Side-chain swaps in a minibinder against a nuclear transport factor 2 family protein

An aspartate juts from a loop of the target, a nuclear transport factor 2 family protein from Pseudomonadota, placing a negative charge beside a patch of leucine and phenylalanine. A 94-residue minibinder meets this site mainly through its third helix.

Target sequence: MSTARELLVEFFDCLRNLNTSVDRCVELFADDGVFEFPYLPTVGLDGRFQGKAEIRGVLELIRSNFVSFTLSKIDIHELKDGSGLFTEYHSECFVGGTERVYAQDYVSRLVVENGKIKLLREYLNVILTARALLPNGLADVPESALAMKG

Starting binder: RRRFSRDREVVRRLRRRLIKAIDDGDSKAVEAVVFLIFEFMANNGGGNNVDIFLYLRFRRAARDDDLSAEERREALKELARRLFDDDDDDDDDD

In silico complex, binder last:
Amino acid sequence: MSTARELLVEFFDCLRNLNTSVDRCVELFADDGVFEFPYLPTVGLDGRFQGKAEIRGVLELIRSNFVSFTLSKIDIHELKDGSGLFTEYHSECFVGGTERVYAQDYVSRLVVENGKIKLLREYLNVILTARALLPNGLADVPESALAMKG
Amino acid sequence: RRRFSRDREVVRRLRRRLIKAIDDGDSKAVEAVVFLIFEFMANNGGGNNVDIFLYLRFRRAARDDDLSAEERREALKELARRLFDDDDDDDDDD
């Protein structure tokens, strides 16, 4: 069964080759696996994809909108009990729809269960994300997304 | 020729379904119809021009438990206006 580190390395390889790797990438996830970006809602974007159908959908969106992924500065911190890892890395690509460079640093959590990704949680910089992905950058962040409830 | 006519008709049908789902307050129907619109655009538009941010914004507005029913309806209607802005003056049912 694949370790958390092996799954992460394979996931990164899929991202670098996404034009041909969507099926392979989906199969890294458990049937009930979750791929999520918890801070995306603060800029008005949904960021939780549960199950292989939703995960495939977001990978197809990534493939169609982002070009020439590079991943660097990869630092991996495995949990002692083998249940998962945290990683830090730099990601850079070109966004076809906005014609902007999208570059940022991620902190990510990977949970492995039965040799599959049970959870891949990506923490990102929402300012850099909005500036690269939204047509008018920060001006496109909805007012309702900026409201705190609690 | 026939494909182009079918594409315009498909867009009109999807727009009507989306507006109905929004007006009905049926968030699950909104998500389903938005997914169909995105799938159609991915298959029939240039991949680099598919608007990933609108897809994710629709999903967020439909799922955001912090919005009131009125706030949700307003947000979804604005997103629909943005999605169909180039075609919103052509309301031919047939």

Every structure and change in binding described here is computed, not measured. Each variant is made from the baseline, the best design so far, and compared with it. Residues belong to the binder unless marked as the target's.

Problem: L56 rests against target L45 and F49, while R57 touches target L45 and hydrogen-bonds to the backbone of target D140. What do L56I and R57L do together?

Solution: They are predicted to diminish binding greatly, and no reliable complex emerges. Altered branching at 56 or the loss of arginine's hydrogen bonding could be responsible.

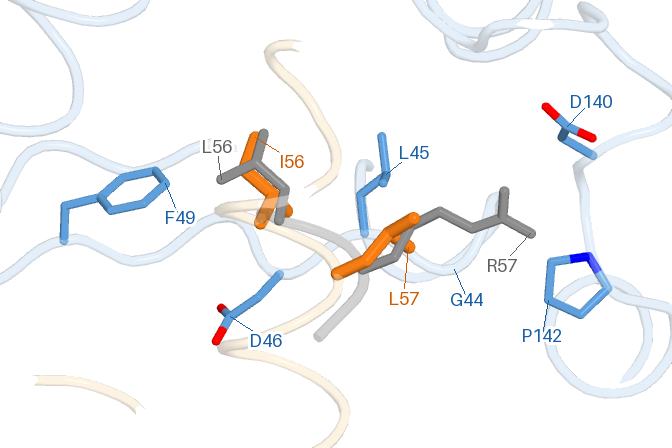
L56I and R57L near target L45, F49 and D140, with old side chains gray, new ones orange and target residues blue. Throughout, dashed lines are the polar contacts of just the one model drawn; a bond that most other predictions lack is treated as absent in the text.

Problem: D51 lies in a loop and has no lasting contact with the target. How does D51S fare?

Solution: This much better predicted binder becomes the baseline. Serine only grazes target N65, but R57 gains hydrogen bonds to the backbone of target V43 and G44, and E39 comes near target E60. A small, uncharged residue may let the loop and neighboring helix settle better.

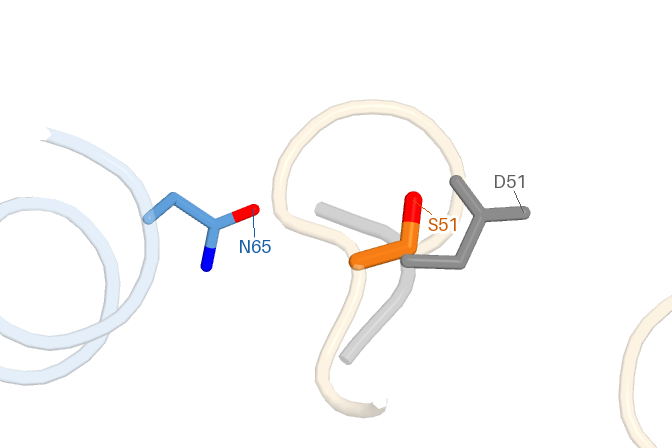
D51S beside target N65.

Problem: E39, in the second helix, is near the similarly charged target E60. R63, in the third, forms a salt bridge with target D46 and bonds to the backbone of target R48. What follows from E39D with R63S?

Solution: The variant is a poorer predicted binder. Neither new residue keeps a steady contact, so losing the salt bridge probably outweighs any relief from repulsion.

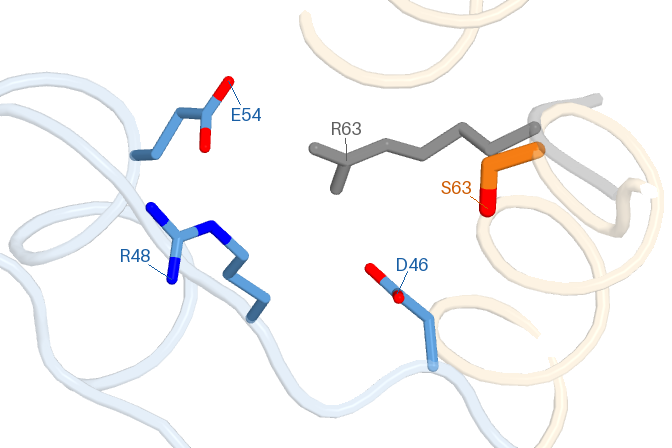
R63S near target D46, R48 and E54.

Problem: L56 covers target L45 and F49 and shares a backbone hydrogen bond with target D46. What is the effect of L56E?

Solution: Predicted binding is sharply diminished, with no dependable placement of the binder. Burying a negative charge in a greasy patch, next to an aspartate, is likely costly.

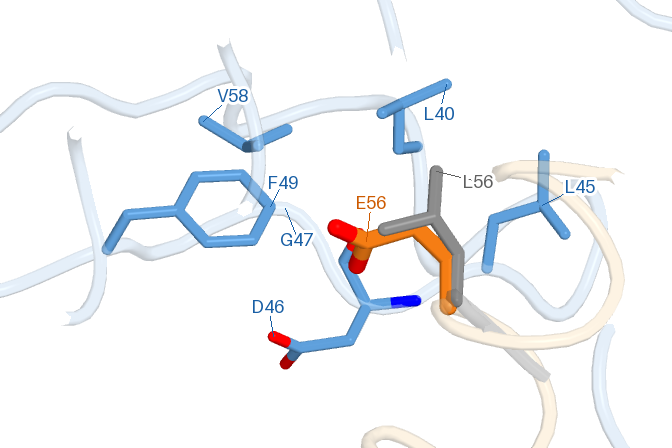
L56E laid onto the baseline's pose, near target L45, D46 and F49.

Problem: R57 bonds to the backbone of target V43, G44 and D140, and R60 lies along target P41, G44, L45 and D46. How does R57Y with R60K compare?

Solution: It is a far poorer predicted binder, and its position on the target is uncertain. Tyrosine probably cannot reproduce arginine's spread of hydrogen bonds, though the lysine may contribute too.

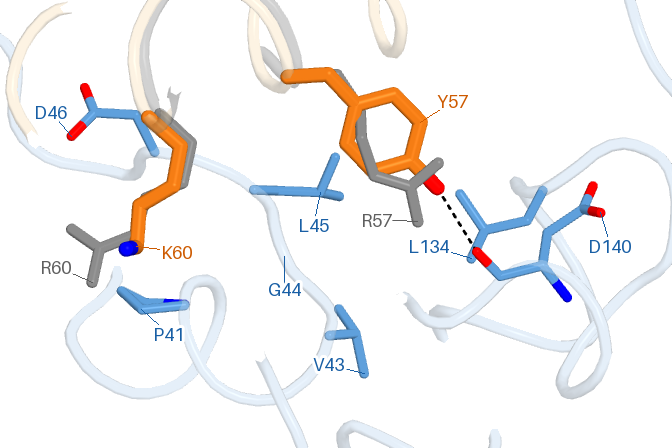
R57Y and R60K near target P41, V43, G44, D46 and D140.

Problem: Y55, in the third helix, leans on target L61. What happens with Y55L?

Solution: The swap is predicted to diminish binding greatly, leaving no well-defined complex. Leucine is also hydrophobic, which suggests that the ring's shape or reach matters.

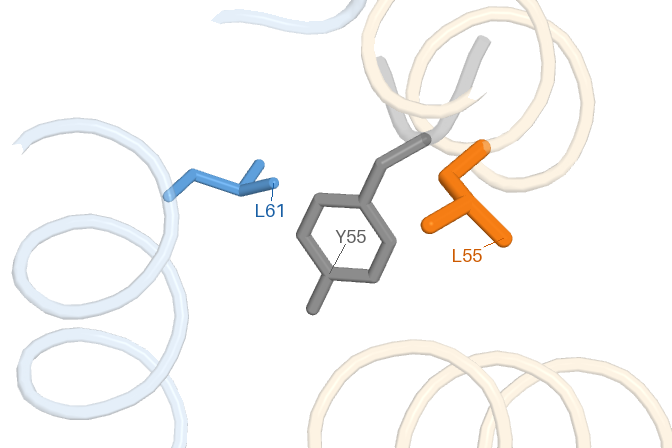
Y55L beside target L61.

Problem: A42, in the second helix, makes no consistent contact, while R60 meets target P41 and the target loop from G44 to D46. What do A42I and R60Y bring?

Solution: Together they are predicted to boost binding, and both enter the baseline. I42 reaches target E60 and L61. Y60 keeps arginine's partners, adds target P142, and hydrogen-bonds to target S144 and the backbone of target A145. Elsewhere, G47 bonds to target S64, and D64 to target S144. Either swap may help by covering more surface.

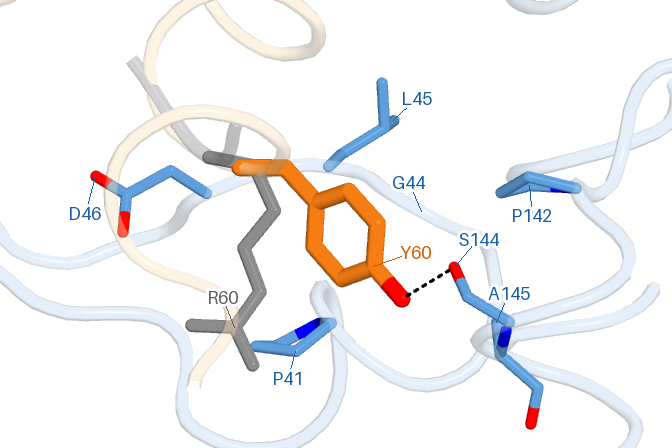
R60Y among target P41, D46, P142, S144 and A145.

Problem: I42 now touches target E60 and L61, and L56 still sits on target L45 and F49. How do I42L and L56W fare?

Solution: The result is a much poorer predicted binder. L42 keeps the same partners and W56 additionally reaches target L40, V58 and L133, but Y60 loses its bond to target S144. The bulky ring may shift the helix, although its effect is not isolated.

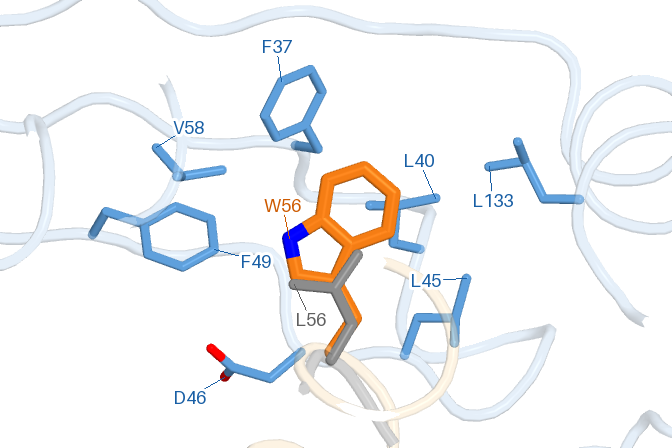
L56W among target L40, L45, F49, V58 and L133.

Problem: F38, in the second helix, brushes target L61, and S51 brushes target N65. What comes of F38N with S51Q?

Solution: Predicted binding diminishes steeply, and no trustworthy arrangement appears. Such faint contacts do not explain the loss. Perhaps F38 supports the binder's fold, or position 51 needs to stay small.

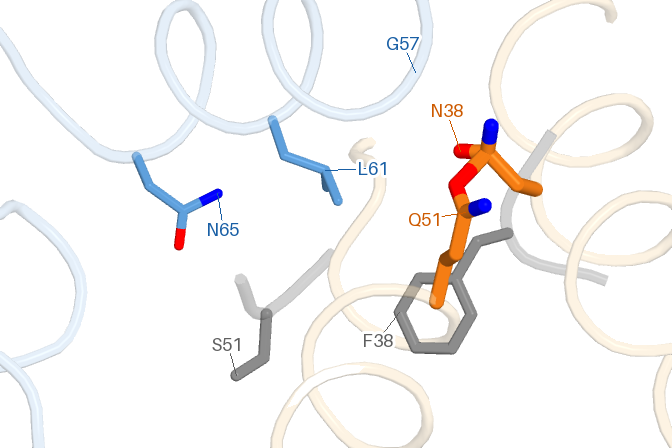
F38N and S51Q laid onto the baseline's pose, near target G57, L61 and N65.

Problem: F35, in the second helix, lies against target A53. What does F35I do?

Solution: It makes a poorer predicted binder. Isoleucine merely skims target E54, probably because it lacks the ring's reach to target A53.

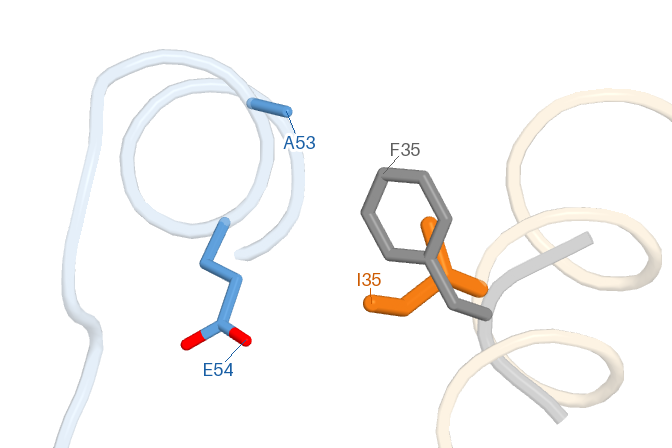
F35I near target A53 and E54.

Problem: In the third helix, I52 nestles against target L61, I62 and N65, and F53 against target L134 and P135. How do I52L and F53Y compare?

Solution: Predicted binding is about the same, and the baseline stays. L52 trades target I62 for target F66 and keeps its backbone bond to target N65, while Y53 retains target P135. These similar side chains seem to fill the space comparably.

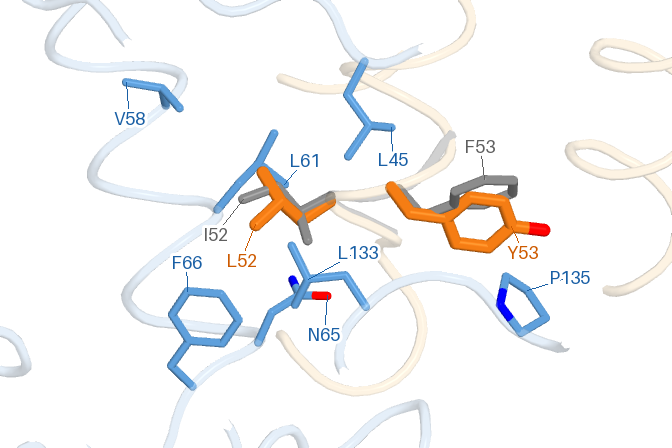
I52L and F53Y near target L61, N65, F66 and P135.

Problem: R59, in the third helix, forms salt bridges with target D46 and E54, lies over target F49 and bonds to the backbone of target R48. What follows from R59F?

Solution: The variant is a far poorer predicted binder, with no convincing fit to the target. Phenylalanine offers neither charge nor hydrogen bonds, which this acidic spot likely requires.

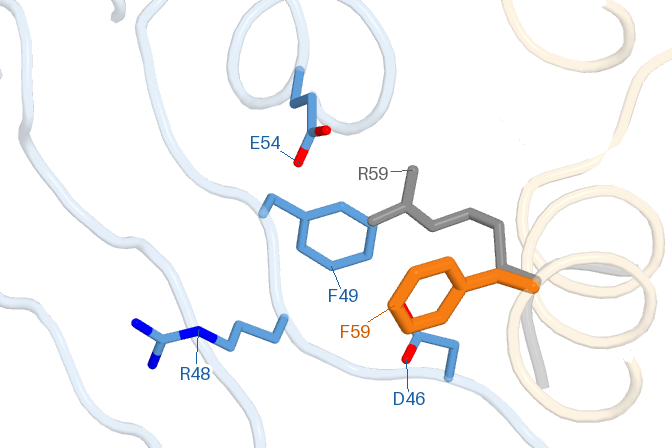
R59F laid onto the baseline's pose, near target D46, R48, F49 and E54.

Problem: I52 contacts target L61, I62 and N65, and the loop residue D64 hydrogen-bonds to target S144. What is the effect of I52K with D64N?

Solution: The pair is predicted to diminish binding severely. K52 touches target S64 instead of the former partners, N64 hardly reaches target S144, and I42 and V50 leave target L61. Lysine's charge probably disrupts the hydrophobic cluster, though D64N may share the blame.

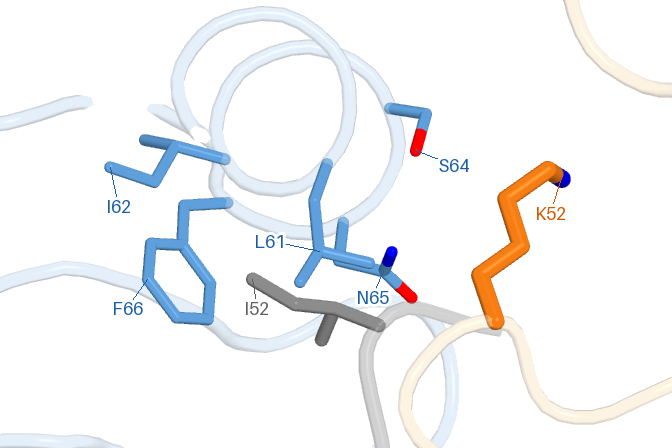
I52K near target L61, I62, S64 and N65.

Problem: S27, in the second helix, has no regular partner on the target. What happens with S27N?

Solution: Predicted binding is essentially unchanged, and the swap is not kept. Asparagine finds no partner either, as suits a position away from the interface.

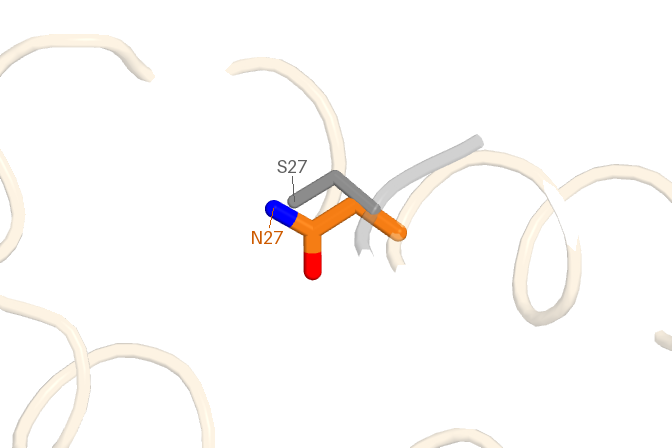
S27N, with no target residue close enough to draw.

Problem: The loop residue G47 hydrogen-bonds through its backbone to target S64. How does G47K fare?

Solution: Predicted binding holds roughly level, so the baseline keeps glycine. Lysine makes no stable contact, suggesting that the lost bond contributes little.

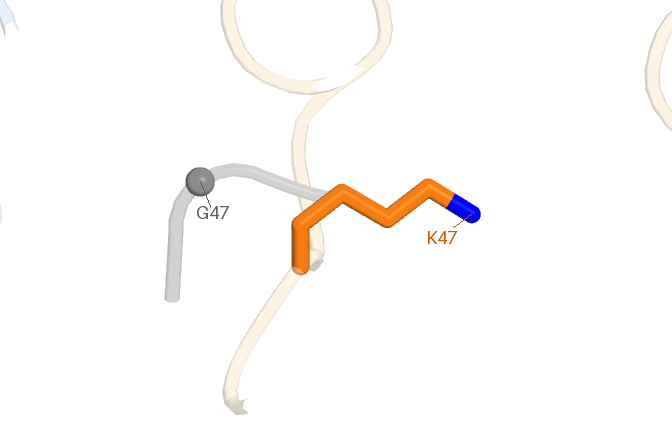
G47K with the old binder laid onto the new pose and no target residue close enough to draw.

Problem: With G47 bonded to target S64 and S51 lightly touching target N65, what do G47L and S51Y do?

Solution: They yield a much poorer predicted binder. L47 only grazes target E60, L61 and S64, and Y51 has no steady partner. I42 and V50 lose target L61, and V50 also loses its backbone bond to target N65. Since position 47 tolerates lysine, the large tyrosine is the likelier cause, though leucine is not cleared.

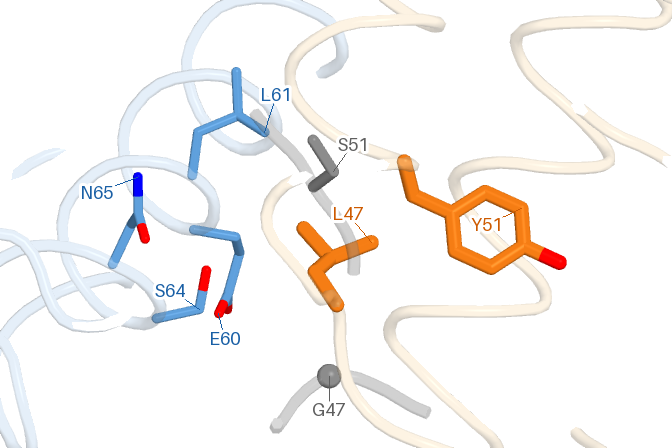
G47L and S51Y near target E60, L61, S64 and N65.

The best design overall carries A42I, D51S and R60Y, and is a far better predicted binder than the start, with a confidently modelled interface.

Final binder: RRRFSRDREVVRRLRRRLIKAIDDGDSKAVEAVVFLIFEFMINNGGGNNVSIFLYLRFRYAARDDDLSAEERREALKELARRLFDDDDDDDDDD

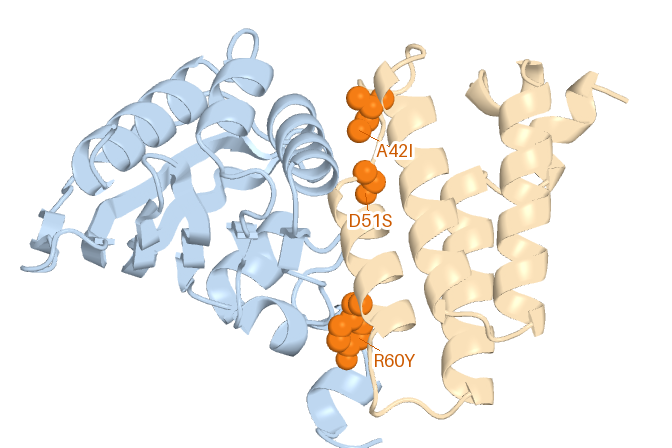
The final complex, with the target pale blue, the binder pale orange and side chains that differ from the start as orange spheres.

The predictions favor a binder whose third helix carries the interface. It presents leucine at 56 to target L45 and F49, and arginine at 59 to target D46 and E54. Paired swaps also point to arginine at 57, for the target's backbone, and at 63, for target D46. Tyrosine at 55 and an aliphatic residue at 52 suit target L61, while an aromatic ring at 53 meets target P135.

Around this core, the predictions favor phenylalanine at 35, a small neutral serine at 51, and isoleucine at 42 together with tyrosine at 60. They disfavor charge in the hydrophobic contacts, removal of the arginines at 57, 59 and 63, and smaller aliphatic replacements for the rings at 35 and 55. Extra bulk at 51 or 56 also looks unfavorable, even when it touches more of the target.